Mutating a minibinder against a Bacillus four-helix bundle

The target is a four-helix bundle protein from the Bacillus cereus group.

Target sequence: MIDVKDPVFISYCESLIDKTYKILPLYEEKNVGLASNIESLVIEVFGLHRVIDKLRLSAEYVTLVSTLKALEIYIKEDVISHREIKREVFKCIGLIKKIREVAMQSGE

Starting binder sequence: MSKEEKKEEKVAKAIIKSMKNFVKRIKPKKEDGISKKKRKRLAKKMYKFLESRLVAGTKNLDKKTKKKYIKKLLKEAKKV

Predicted starting complex, target first:
Amino acid sequence: MIDVKDPVFISYCESLIDKTYKILPLYEEKNVGLASNIESLVIEVFGLHRVIDKLRLSAEYVTLVSTLKALEIYIKEDVISHREIKREVFKCIGLIKKIREVAMQSGE
Amino acid sequence: MSKEEKKEEKVAKAIIKSMKNFVKRIKPKKEDGISKKKRKRLAKKMYKFLESRLVAGTKNLDKKTKKKYIKKLLKEAKKV
């Protein structure tokens, strides 16, 4: 239904960047809700392919979902350092920016 | 091969790369790493998630090609 070139989808990407970035302060304050927050984000981003079918063809989208799922696991199992969490969070932000960039360009 | 099928193979390869990166990250580099039992459990959890993504992302690929990519994904998951 929603096309990736929809201005609403582009604005939505901005909100995803904000949500993804907020993983860092939640981790730094040792917020007990961090793992649940990431789990919800995974469900939200994974669900996008049901409203925007073209996302299933995006390697960037699939890498984003996979990276977020890996982060959920690392944090639940406490197997990741602060430096590594930062790296993975900025990787996710970069992927969202690439998805947004492609959407902005498809307007021809 | 069609343009859509080429994109689906790219998606499958990205999923396999994600599994490889996950296994590499949880594999111990020193004595204070994650136990083998725990690594196998985590790899299984990640594999199940990625397998479902691979199936959904390759719906236009023939069954033999899909099975090839699923086998590659499982092979990476077993390297823990």

All structures and binding changes described here were predicted by computer, and none was measured.

The first variant, S18N + K59Q, had higher predicted affinity than the starting binder. In the binder's first helix, S18 had only grazed target T63 and S66, whereas the longer asparagine rested against both. In a binder loop, K59 had placed a positive charge beside target R56, and the neutral glutamine made only light contact there. Closer packing or reduced repulsion could have contributed, but the two mutations were not tested separately. This variant became the incumbent, the best design so far and the basis for further mutations.

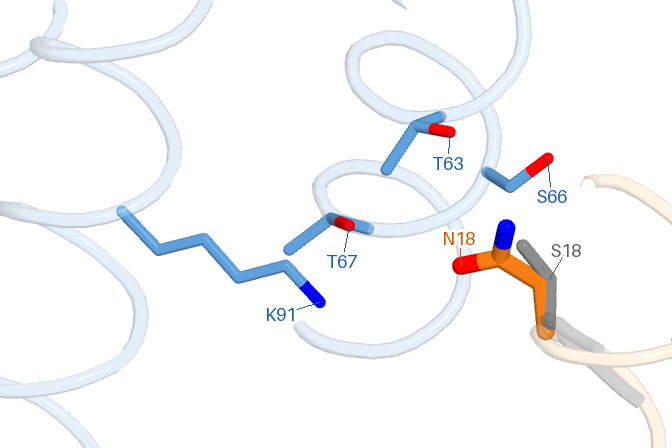
S18N near target T63, S66, T67 and K91, with the old side chain in gray, the new one in orange and target residues in blue. Here and below, any dashes link polar atoms that lie close in one sampled model; a bond that most other predictions lack is treated as absent in the text.

With R25M + L42H, computed binding went down sharply. Binder R25, in the first helix, had lain against target Y74 and I80 and formed a salt bridge with E84. Methionine kept Y74 and reached E88 but lost the other two. In the second helix, histidine retained L42's contacts with target I73 and E77 and added a hydrogen bond to E77. A polar ring may have been a poor replacement for leucine beside the greasy I73, though either mutation could have caused the drop. Neither was kept.

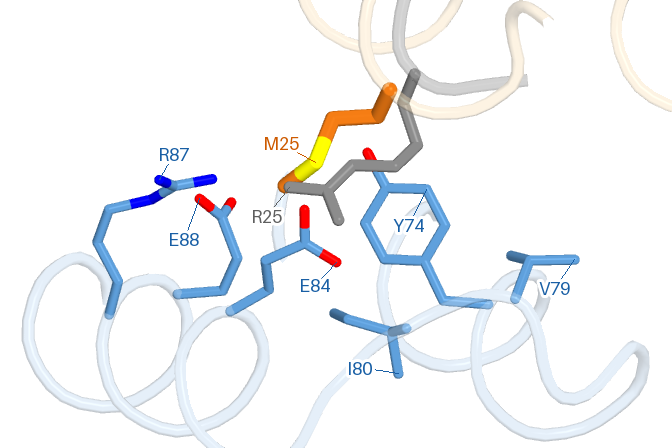
R25M beside target Y74, I80, E84 and E88.

F49E + R53Y underperformed the incumbent in silico. Binder F49, in the second helix, had spread its ring across target V42, F46, V65 and K69. Glutamate formed a salt bridge with K69 and touched I73, but gave up the three hydrophobic partners. One turn along, tyrosine extended binder position 53 from target F46 alone to V65, S66 and K69 as well. These additions apparently could not make up for the lost phenylalanine, and the pair was discarded.

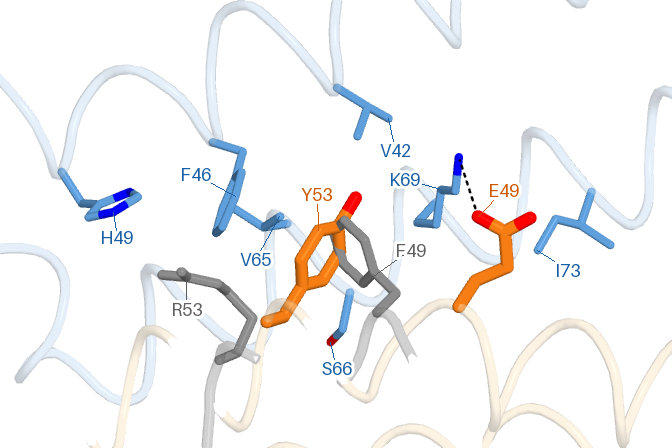
R53Y and F49E among target V42, F46, V65, S66 and K69.

Predicted affinity was much lower for K38M + F49L. Near the start of the binder's second helix, methionine still touched target E77 but could not form K38's salt bridge with it. Leucine at binder position 49 held on to target V65 and K69 while falling short of V42 and F46. Hydrophobic character alone may therefore be insufficient at this position, although the missing salt bridge was an equally possible cause. The incumbent stayed in place.

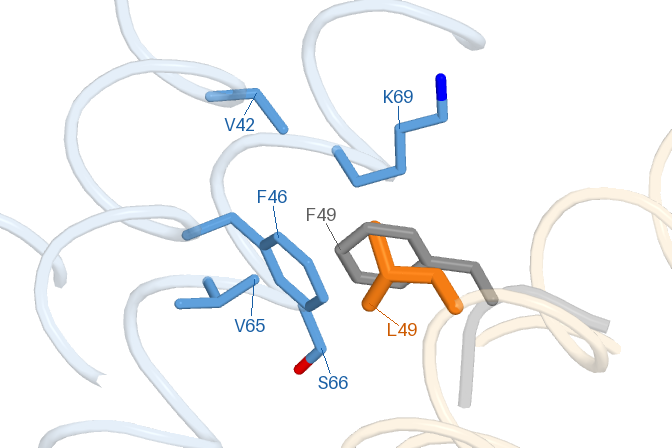
F49L facing target V42, F46, V65 and K69.

K20R + R53L was expected to enhance affinity. Binder position 20, in the first helix, had no lasting contact with the target as either lysine or arginine. At binder position 53, arginine had touched only target F46, while leucine nestled against F46, V62 and V65. Placing a nonpolar side chain on this nonpolar patch was the likelier source of the gain, though it was not tested alone. Both mutations were carried forward in the new incumbent.

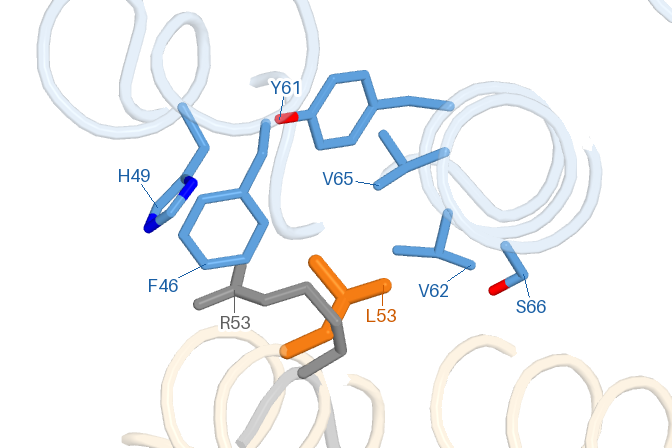
R53L next to target F46, V62 and V65.

R25F + K45E left computed binding essentially unchanged. Phenylalanine at binder position 25 lost the salt bridge with target E84, but lay against Y74, V79, I80 and E84 and removed a positive charge near R87. In the second helix, E45 stayed against target I73 and paired with K69, at the price of approaching the negative E72. Each mutation seemed to trade one advantage for another, and neither was adopted. The result suggested that the E84 salt bridge was replaceable.

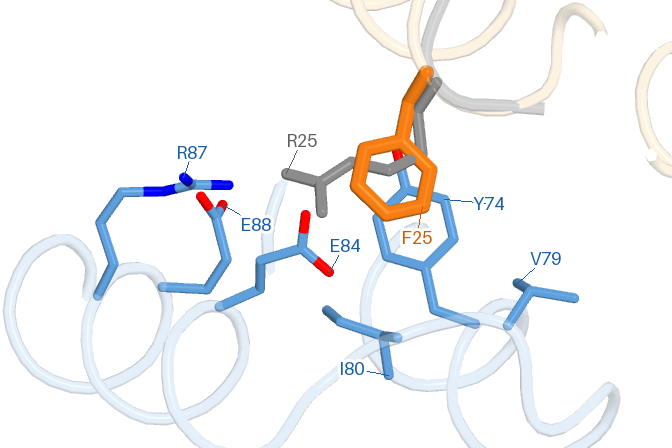
R25F alongside target Y74, V79, I80 and E84.

F49D + N60W was expected to hurt binding severely. The short aspartate formed a salt bridge with target K69, but sat near the like-charged E72 and lost V42, F46 and V65. In the binder loop, N60 had brushed target R56, and tryptophan merely brushed R50 instead. The binder also shifted on the target, and binder F22 lost contact with target I73. This again pointed to the ring at binder position 49 as an anchor, and the variant was dropped.

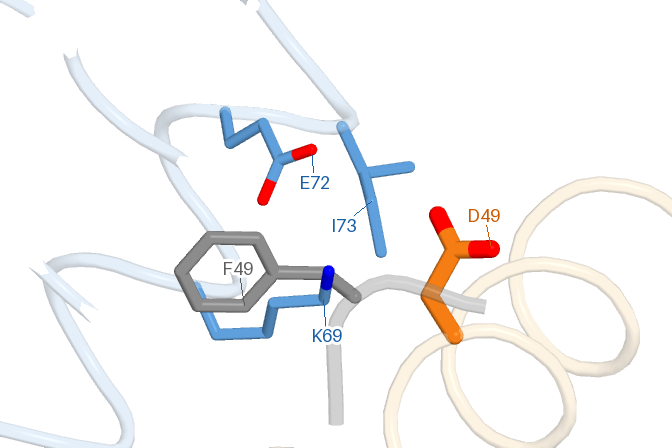
F49D near target K69, E72 and I73, with the old binder laid onto the new pose.

I15R + R25M underperformed by a wide margin in silico and was set aside. Binder I15, in the first helix, had rested on target V62, while R25 had reached Y74, I80 and E84. The variant could not be placed reliably on the target, so its contacts offered no explanation. A long, charged arginine would plausibly fit poorly against a valine, but R25M had now appeared in two strongly unfavorable pairs and could also have been responsible.

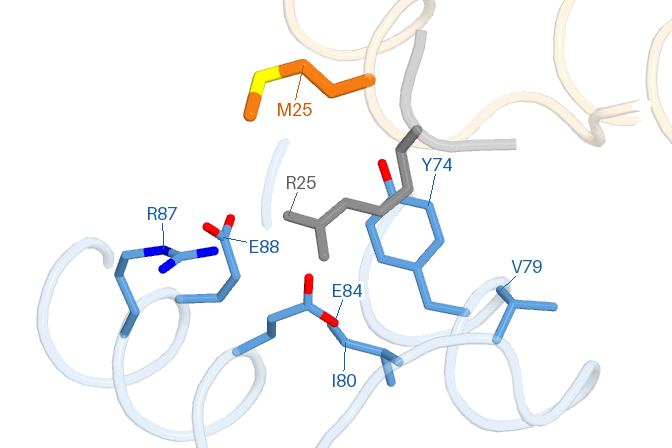
R25M near target Y74, I80 and E84, with the variant laid onto the earlier design's pose.

For N18Q + Q59Y, predicted affinity was about level with the incumbent's. Binder N18 by now touched only target S66, and the longer glutamine reached T63 too. Tyrosine in the binder loop made weaker contact with target R56 than Q59 had. Either amide seemed suitable beside the target's small hydroxyl-bearing residues, and the aromatic ring found little to hold. The mutations were not retained.

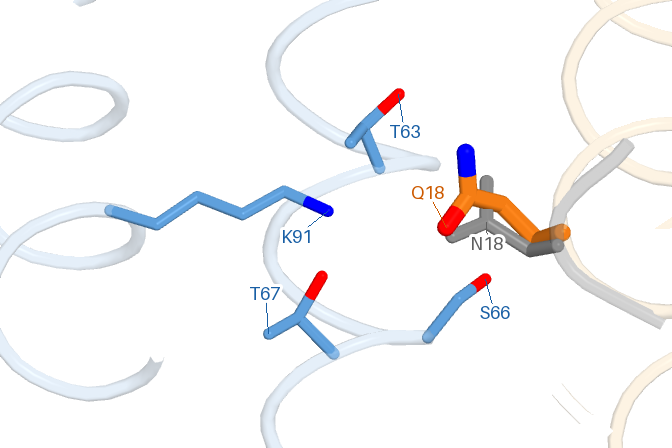
N18Q close to target T63, S66 and T67.

I34W + Q59R was expected neither to help nor to hurt. In the loop between the binder's first two helices, I34 had touched target V79, and tryptophan added E77. Arginine at binder position 59 brought a positive charge back beside target R56, but also formed a salt bridge with target D53. Attraction and repulsion may have offset each other, or this loop position may simply have mattered little. The incumbent was kept.

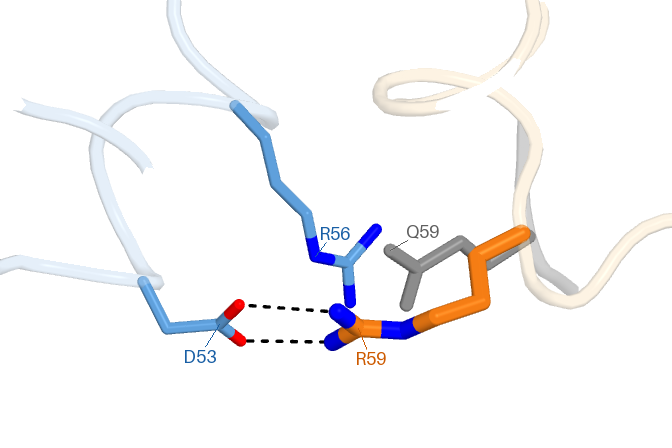
Q59R with target D53 and R56.

Computed binding fell steeply with F49S + L53E. Serine at binder position 49 kept only a glancing contact with target K69. Glutamate at binder position 53 lost target V62 and set a charge against the nonpolar F46 and V65. The binder shifted, and its R25 no longer paired with target E84. Stripping both hydrophobic side chains from the same patch probably accounted for the loss, and the variant went no further.

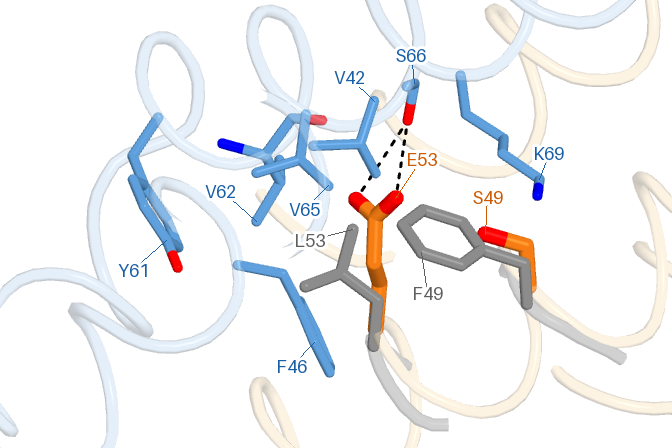
L53E and F49S opposite target V42, F46, V62, V65 and K69.

A56L + Q59G performed much like the incumbent in silico. Late in the binder's second helix, leucine made firm contact with target H49 and R56, which A56 had only skimmed. Glycine at binder position 59 gave up steady contact with the target altogether. Glutamine, tyrosine, arginine and glycine had now all appeared there in designs of similar standing, suggesting a tolerant position. Neither mutation was carried forward.

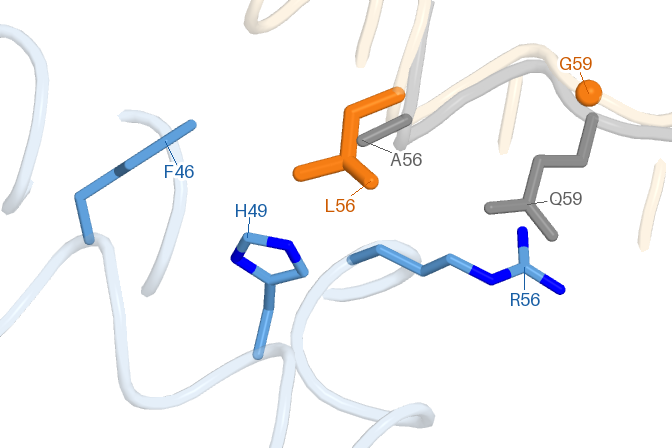
A56L and Q59G in the vicinity of target F46, H49 and R56.

N21Y + F22W made no clear difference to predicted affinity. In the first helix, binder N21 had lightly touched target Y74, whereas tyrosine hydrogen-bonded to E88. Binder F22 had covered target A70, I73 and Y74. Tryptophan lost I73 but added T67, I80, E88 and a backbone hydrogen bond with Y74. The site evidently had room for a larger ring, yet the contacts did not explain why a broader footprint brought no gain. The incumbent remained.

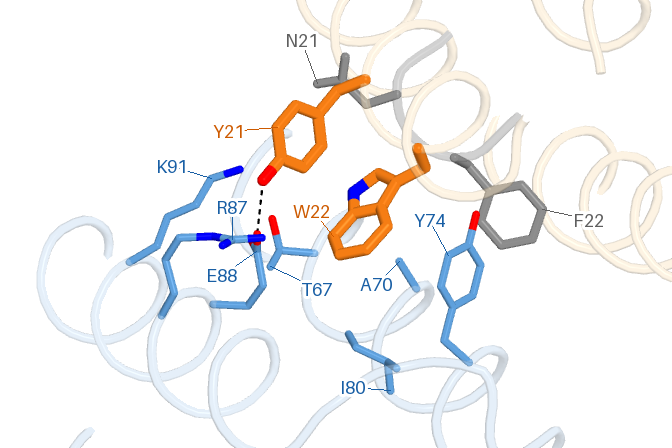
F22W and N21Y among target T67, A70, Y74, I80 and E88.

With N21L + A56H, computed binding held steady. Leucine at binder position 21 made only faint contact with target Y74 and K91. Histidine at binder position 56 leaned on target H49 and R56, as leucine had earlier. Filling this space had twice brought no net benefit, perhaps because these polar partners offered little hydrophobic surface to bury. The pair was not taken up.

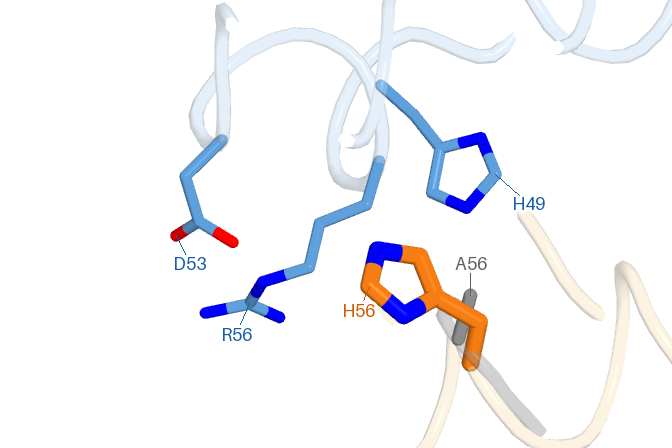
A56H beside target H49, D53 and R56.

I15V + N60Y was expected to leave affinity about where it was. Valine, one carbon smaller than binder I15, still rested on target V62, and tyrosine at binder position 60 grazed target R56 just as asparagine had. Binder E4 and V11 lost contact with target L57 and S58, respectively, without evident cost. A smaller branched hydrophobe seemed adequate against target V62, but the variant did not displace the incumbent.

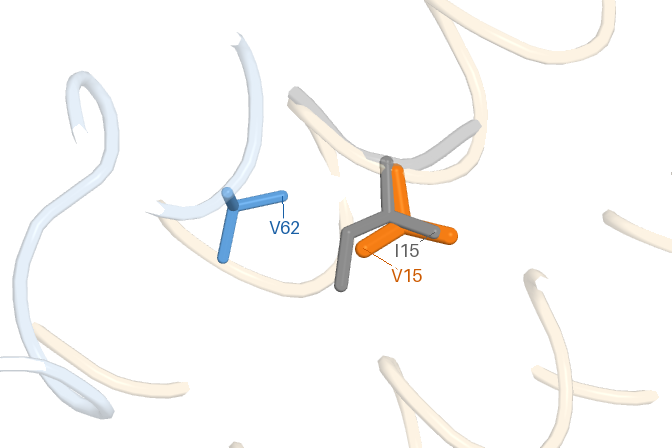
I15V against target V62.

R25K + L74Y neither outperformed nor underperformed in silico. Lysine at binder position 25 preserved the contact with target Y74 and the salt bridge with E84, and exchanged packing against I80 for a hydrogen bond to the backbone of V79. Binder position 74, in the third helix, stayed clear of the target as either leucine or tyrosine. A conservative swap and a mutation away from the interface fitted the flat result, and neither was kept.

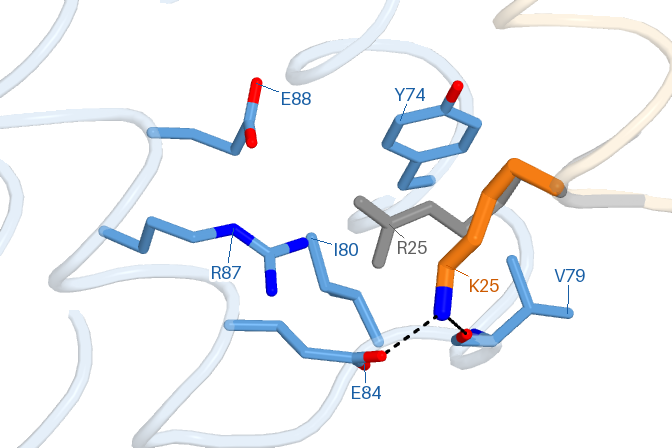
R25K near target Y74, V79, I80 and E84.

The best design overall was the starting binder with S18N + K20R + R53L + K59Q. Its predicted affinity was far higher than at the start, and its interface was modelled with confidence.

Final binder sequence: MSKEEKKEEKVAKAIIKNMRNFVKRIKPKKEDGISKKKRKRLAKKMYKFLESLLVAGTQNLDKKTKKKYIKKLLKEAKKV

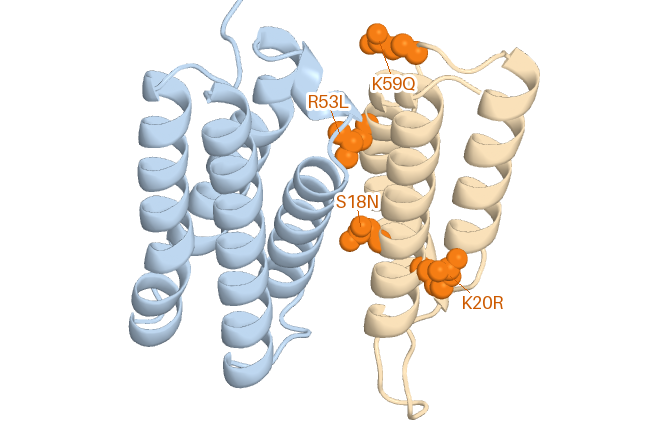
The final complex, with the target in pale blue, the binder in pale orange and side chains that differ from the start as orange spheres.

Taken together, the predictions favored hydrophobic coverage of target V42, F46, V62 and V65, with phenylalanine at binder position 49, leucine at 53 and isoleucine or valine at 15. Every variant that replaced F49 fared worse, although each carried a second mutation. Around target A70, I73 and Y74, the favored binder offered an aromatic ring at 22 and the nonpolar L42 and M46, with an amide at 18 facing target S66.

Salt bridges flanked this core, from binder E4 and E8 to target R56 and from binder K38 to target E77, though their individual worth was not established. Binder position 25 accepted arginine, lysine or phenylalanine, while methionine appeared only in unfavorable pairs. Added bulk at binder positions 21, 34, 56 and 59 brought no predicted gain. Above all, the predictions argued against shrinking F49 or putting charge on the hydrophobic patch, even in exchange for a salt bridge with target K69.